Designing a nanobody against a HIT family protein

A proline, set beside an aspartate in a surface loop, is the landmark of this site on a HIT family protein from Actinomycetes. The binder is a nanobody, numbered sequentially along its chain. Every complex here is a computer model, and every outcome is a prediction drawn from such models, not a measurement.

Target sequence: MGSVFSAIINGDLPGRFVWEDEDVVAFLTIAPITQGHTLIVPRKEVDHWQEVDGELWTKVMDVARIVGQAVRPAFDAPRAGLLIAGLEVPHLHVHVFPAYDLGDFNISNANPDPSQESQDDAMTKLRGALRDLGYANNVPD

Starting nanobody: QVQLQESGGGLVQPGGSLRLSCAASGSISSFLGMGWYRQPPGKQREWVATIFRDGNLKYADSVKGRFAISRDNAKNTVYLQMNDLKPEDTAVYYCNAVLGQLRSWGQGTQVTVSS

Predicted complex (target, then binder):
């Protein structure tokens, strides 16, 4: 059976997508550290980031960079944070999020109960920022 | 996936108290958070209270000062003490947990506040 992220990608579980292309998707985490916290995930179920095919790795990280470009203006953040942990879900996912202080780099500080309104707002803002950057073809309606 | 089982629901008069329990199949100290939601008759499910991994607590405004969430890591159980109950607290109460980017739910326990 596939990972929880494969289930989200397949549509078996709900997801708030902000990016889709042939190899990579991006969607909001269910438990954000900060509003706008996004996961960049390859469609192929691979586990360890250092063992992923180099071409796929480049594609994943390019999407992470683009989402990072959107995150700062969308949330008026001083930084876009980026990290990989991989300890809870064995499917590569890159965390990209608005970062306001060093405490935002602790996944244990994530909010397991964000409001639906806050998550819908984050999705709308990120989709808008990605379209403004010229990536409308990769942003779901 | 974590299995969650609620208990402690029932019928109570306004002003009364109930204590809900939620037993988990795994170690609750590893969860990002656990909590309670409720679904009033004919309404959408709404958030009630959360206990975070670090022990921090959050409550919906409608229950602040009346409800208290707590946990017992040794028993893998989370509790919701509900005091000064009102008819509008009538709902199915669901225990909830977050681990591994997945949210798990119990089957629910009915709380009815009626005179």

The starting design, our first lead, meets that loop at target P112 and D113 with residues from its framework and all three binding loops, CDR1, CDR2 and CDR3.

Q: What does R53Y do in the binder's CDR2?

A: It is predicted to bind more tightly. Arginine formed a salt bridge with target E88, whereas tyrosine rests against target S108. Binder F52 joins it there, and the backbone of binder L32 hydrogen-bonds to E88. Some contacts with target P112 and D113 disappear, so the gain may reflect a better overall seating. R53Y is carried forward.

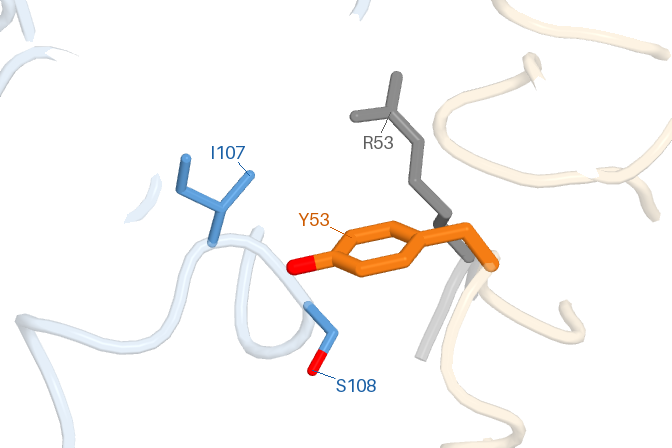
R53Y near target I107 and S108, with the old binder laid onto the new pose; the old side chain is gray, the new one orange and the target's residues blue. The close-ups each come from a single predicted structure, whose polar contacts are dashed; the discussion ignores those that don't recur across predictions.

Q: How does L32F/N56K fare, changing CDR1 and CDR2 together?

A: The pair is predicted to be severely damaging. Binder L32 lay against target I107, and binder N56 hydrogen-bonded to the backbone of target S108. The variant has no reliable pose, so we cannot say what replaces those contacts or blame either substitution alone. Both are dropped.

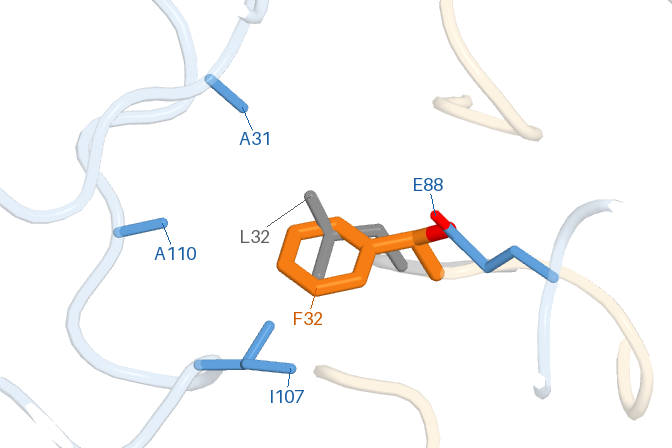
L32F beside target A31, E88, I107 and A110.

Q: What about F31L in CDR1?

A: This is expected to help. Phenylalanine only grazed target E88, and leucine makes no lasting contact. Neighboring binder S30 gains a hydrogen bond to the backbone of target L87, so the effect may be indirect, through the loop's shape. F31L joins the current lead.

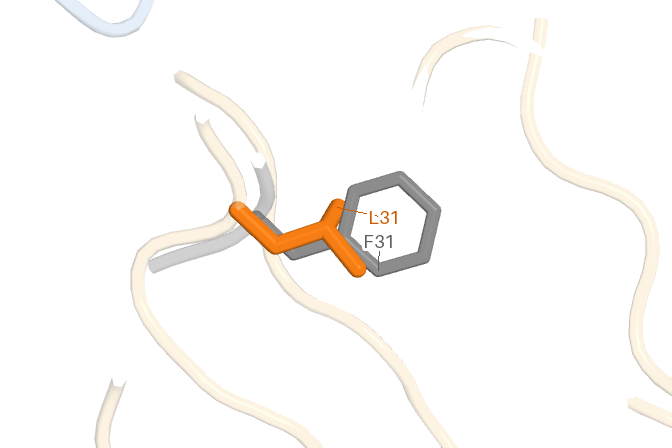
F31L, with no target residue near enough to draw.

Q: What happens with N56K by itself?

A: Weaker binding is predicted. Lysine touches target S108 and hydrogen-bonds to target N109, but gives up asparagine's bond to the S108 backbone. A short, neutral amide seems to suit this helical turn better than a long, charged chain. N56 stays.

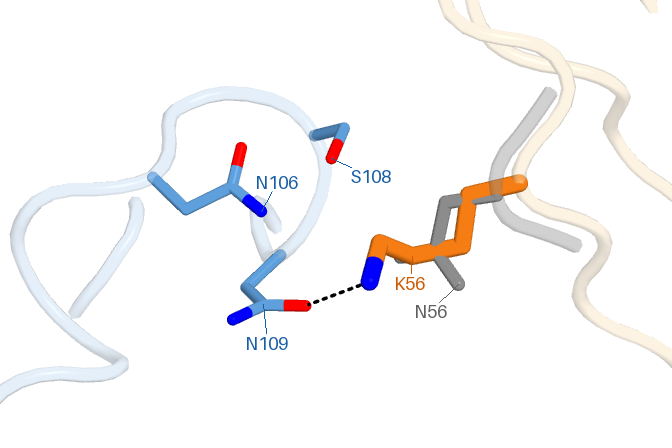
N56K beside target N106, S108 and N109.

Q: Suppose Y53R puts the arginine back?

A: The reversal is expected to hurt. The salt bridge to target E88 returns and contact with target S108 persists, but binder Y37 and W47 lose contacts with target P112, while binder T50 engages D113. Both comparisons favor tyrosine, perhaps because an exposed salt bridge gains little over solvation by water. Y53 remains.

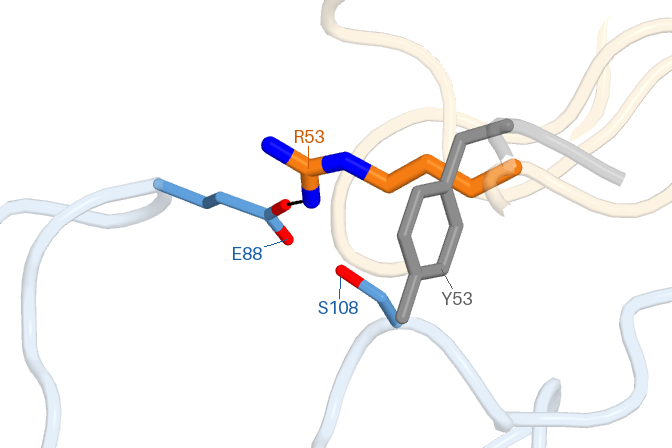
Y53R with target E88 and S108, the old binder laid onto the new pose.

Q: And L32F on its own?

A: It is predicted to bind more weakly. Leucine only brushed target A31 and I107, while phenylalanine presses against both and against target E88. Binder G100 gains a backbone hydrogen bond to E88, but binder S30 loses its bond to target L87. The contacts do not clearly explain the decline, and the current lead is unchanged.

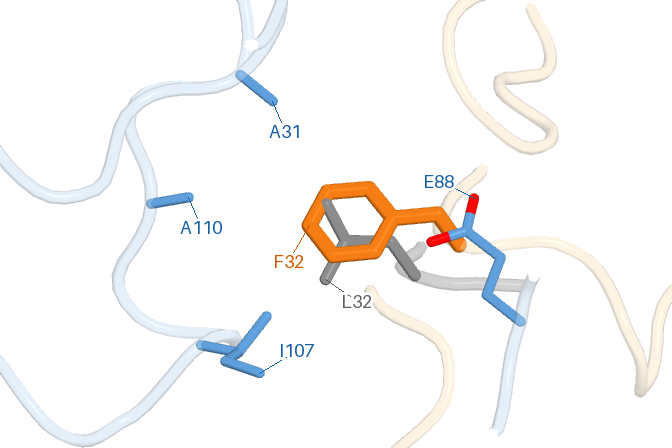
L32F with target A31, E88, I107 and A110.

Q: What follows from K58G in CDR2?

A: Much weaker binding is predicted. Lysine lay along target N109 and hydrogen-bonded to the backbones of N109 and A110. Carbonyls exposed at the end of a helix are natural partners for its positive tip. Glycine offers no side chain, and the model finds no dependable pose, suggesting that lysine is an anchor. K58 is retained.

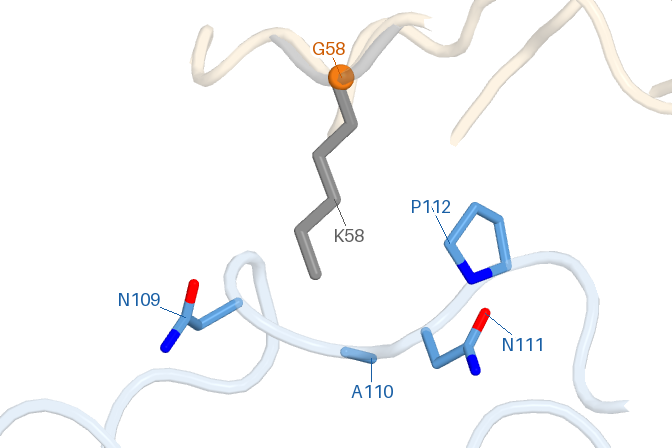
K58G near target N109, A110, N111 and P112, with the variant laid onto the earlier design's pose.

Q: What does G33F do in CDR1?

A: It is predicted to be advantageous. Glycine had no stable contact, whereas phenylalanine reaches target A31 and P112. Aromatic faces pair well with proline rings, and this one plausibly fills an empty space. That appears to outweigh the loss of binder F52's contact with P112 and of hydrogen bonds from binder S30 and R103. G33F is kept.

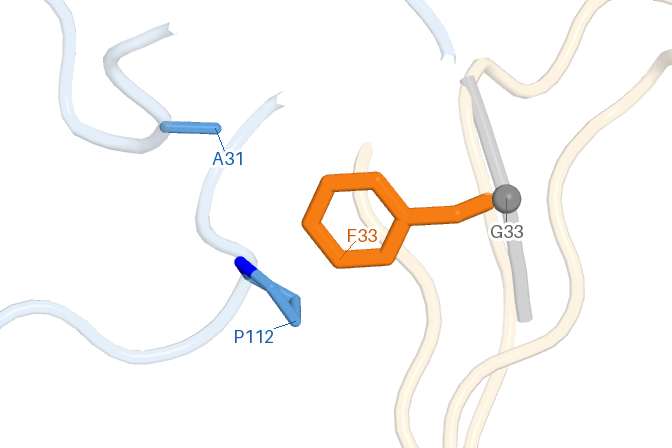
G33F with target A31 and P112.

Q: How does L31K fare in the same loop?

A: It is expected to hurt. Leucine and lysine both merely skim target E88, and no salt bridge forms despite the opposite charges. The contacts leave this result unexplained. L31 stays.

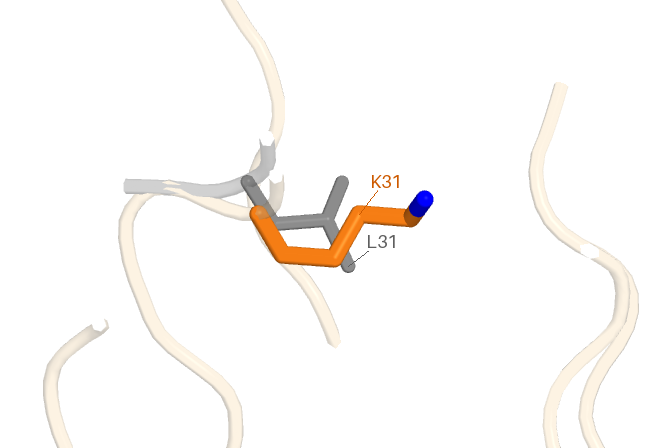
L31K, with no target residue within drawing range.

Q: What about L32F/L99S, spanning CDR1 and CDR3?

A: Together they are predicted to bind more tightly. Binder F32 keeps leucine's packing against target E88 and I107, though the backbone hydrogen bond to E88 goes. Serine at binder position 99 largely withdraws from E88, and binder L102 gains contact with target V4. L32F alone was unfavorable earlier, so the smaller serine or the newly present F33 may accommodate it, but neither substitution can take sole credit. Both enter the current lead.

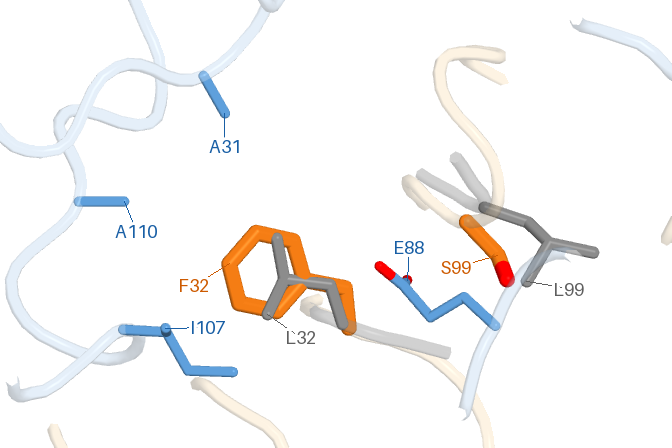
L32F/L99S with target A31, E88, I107 and A110.

Q: What does F33W do in CDR1?

A: It is predicted to be highly damaging. Tryptophan still meets target P112 but loses target A31. Elsewhere, binder Y37 loses its hydrogen bond to target D113, binder Y53 leaves target I107, and binder L102 leaves target V4. The space seems to fit a single ring, with a double ring unsettling the wider interface. F33 remains.

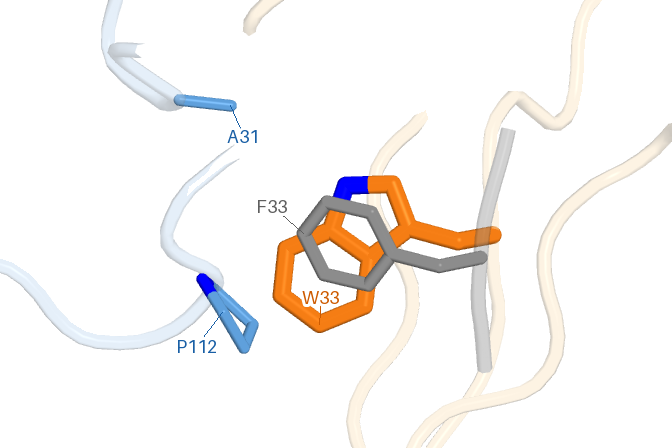
F33W with target A31 and P112.

Q: How does K58R/G100Y fare, in CDR2 and CDR3?

A: The prediction is far weaker binding. Arginine preserves the backbone hydrogen bonds to target N109 and A110 but loses lysine's packing on N109 and P112. Where glycine scarcely touched the target, tyrosine reaches its F5, L39, E88, V89 and H93. Yet binder Y53 and L102 again part from target I107 and V4. The added bulk may displace the binder, although the two effects cannot be separated. Neither is kept.

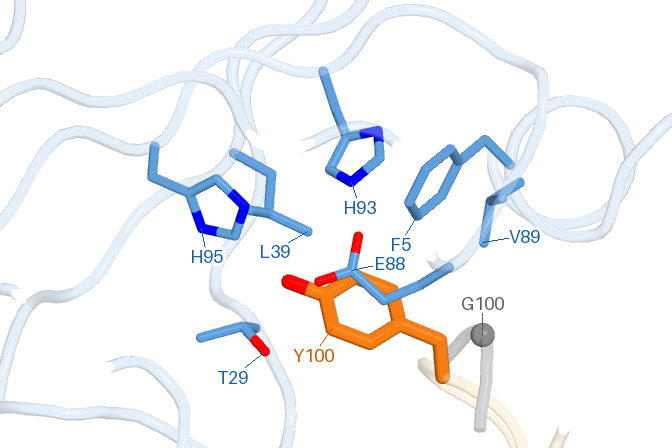
G100Y among target F5, T29, L39, E88, V89, H93 and H95.

Q: What happens with S99P in CDR3?

A: This is expected to hurt badly. Serine's faint contact with target E88 vanishes, as do the contacts of binder Y53 with target I107 and binder L102 with target V4. Proline restricts the backbone and lacks an amide hydrogen, so it may distort the loop. S99 stays.

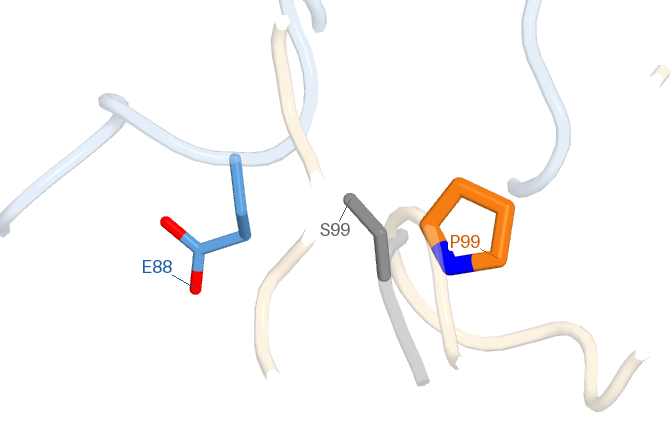
S99P near target E88.

Q: And L102V, further along CDR3?

A: It is predicted to be tolerated, with essentially no change. Leucine touches target V4 and L13, while the shorter valine reaches only V4. The L13 contact therefore seems dispensable. With nothing gained, the current lead keeps L102.

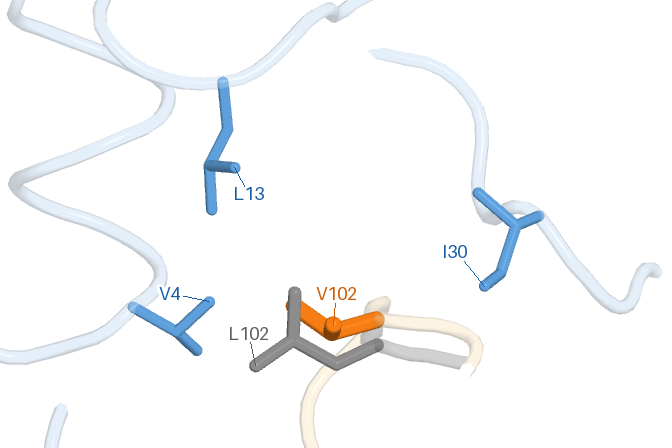
L102V with target V4, L13 and I30.

Q: What does F32V do in CDR1?

A: The variant is predicted to bind more weakly. Valine holds on to target E88 but falls short of target I107, which binder Y53 also loses. In this background, the longer reach of phenylalanine seems useful. F32 stays.

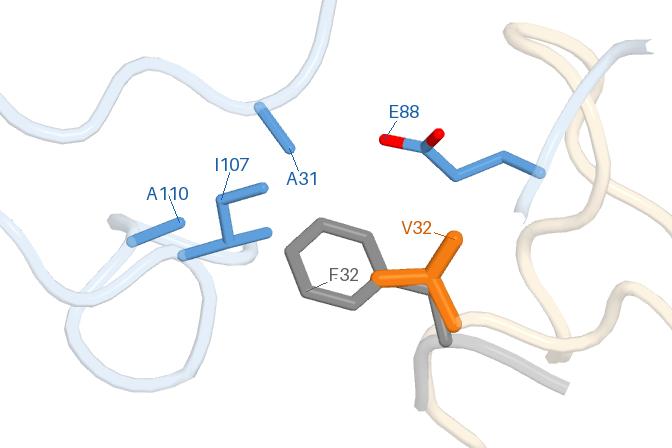
F32V with target A31, E88, I107 and A110.

The best design overall carries F31L/L32F/G33F/R53Y/L99S. It has a confidently modeled interface and is predicted to bind much more tightly than the start.

Final nanobody: QVQLQESGGGLVQPGGSLRLSCAASGSISSLFFMGWYRQPPGKQREWVATIFYDGNLKYADSVKGRFAISRDNAKNTVYLQMNDLKPEDTAVYYCNAVSGQLRSWGQGTQVTVSS

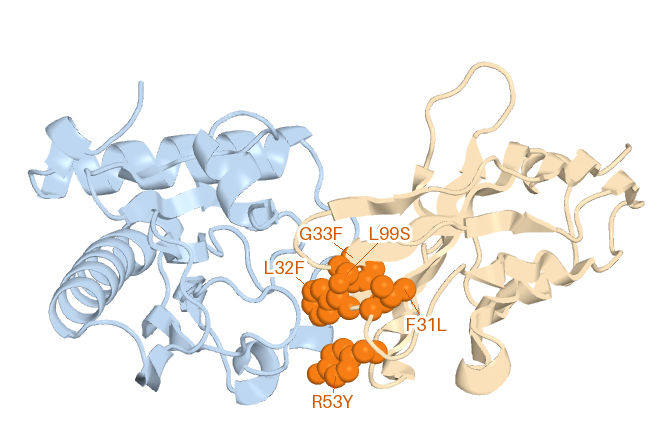
The whole final complex, with the target pale blue, the binder pale orange and side chains that differ from the start as orange spheres.

So what does this target want? The predictions favor aromatic cover for its I107 to P112 stretch: binder F33 against target A31 and P112, binder Y53 against target I107, and binder F32 against I107 and E88 when accompanied by F33 and S99. They favor asparagine at binder position 56 and lysine at 58 to bond with the target backbone from S108 to A110, and leucine at binder position 31, which hardly touches the target.

Binder Y37, W47 and F52 also surround target P112 and D113, and binder Q101 meets target F5, I8, T29 and L39, though these positions were never varied. At binder position 102, either leucine or valine serves against target V4.

In the binder, the predictions argue against tryptophan or glycine at 33, arginine at 53, lysine at 31 or 56, valine at 32, glycine at 58, proline at 99, and the K58R/G100Y pair. Throughout, they reward a side chain's fit with its neighbors more than extra bulk or an opposite charge near target E88.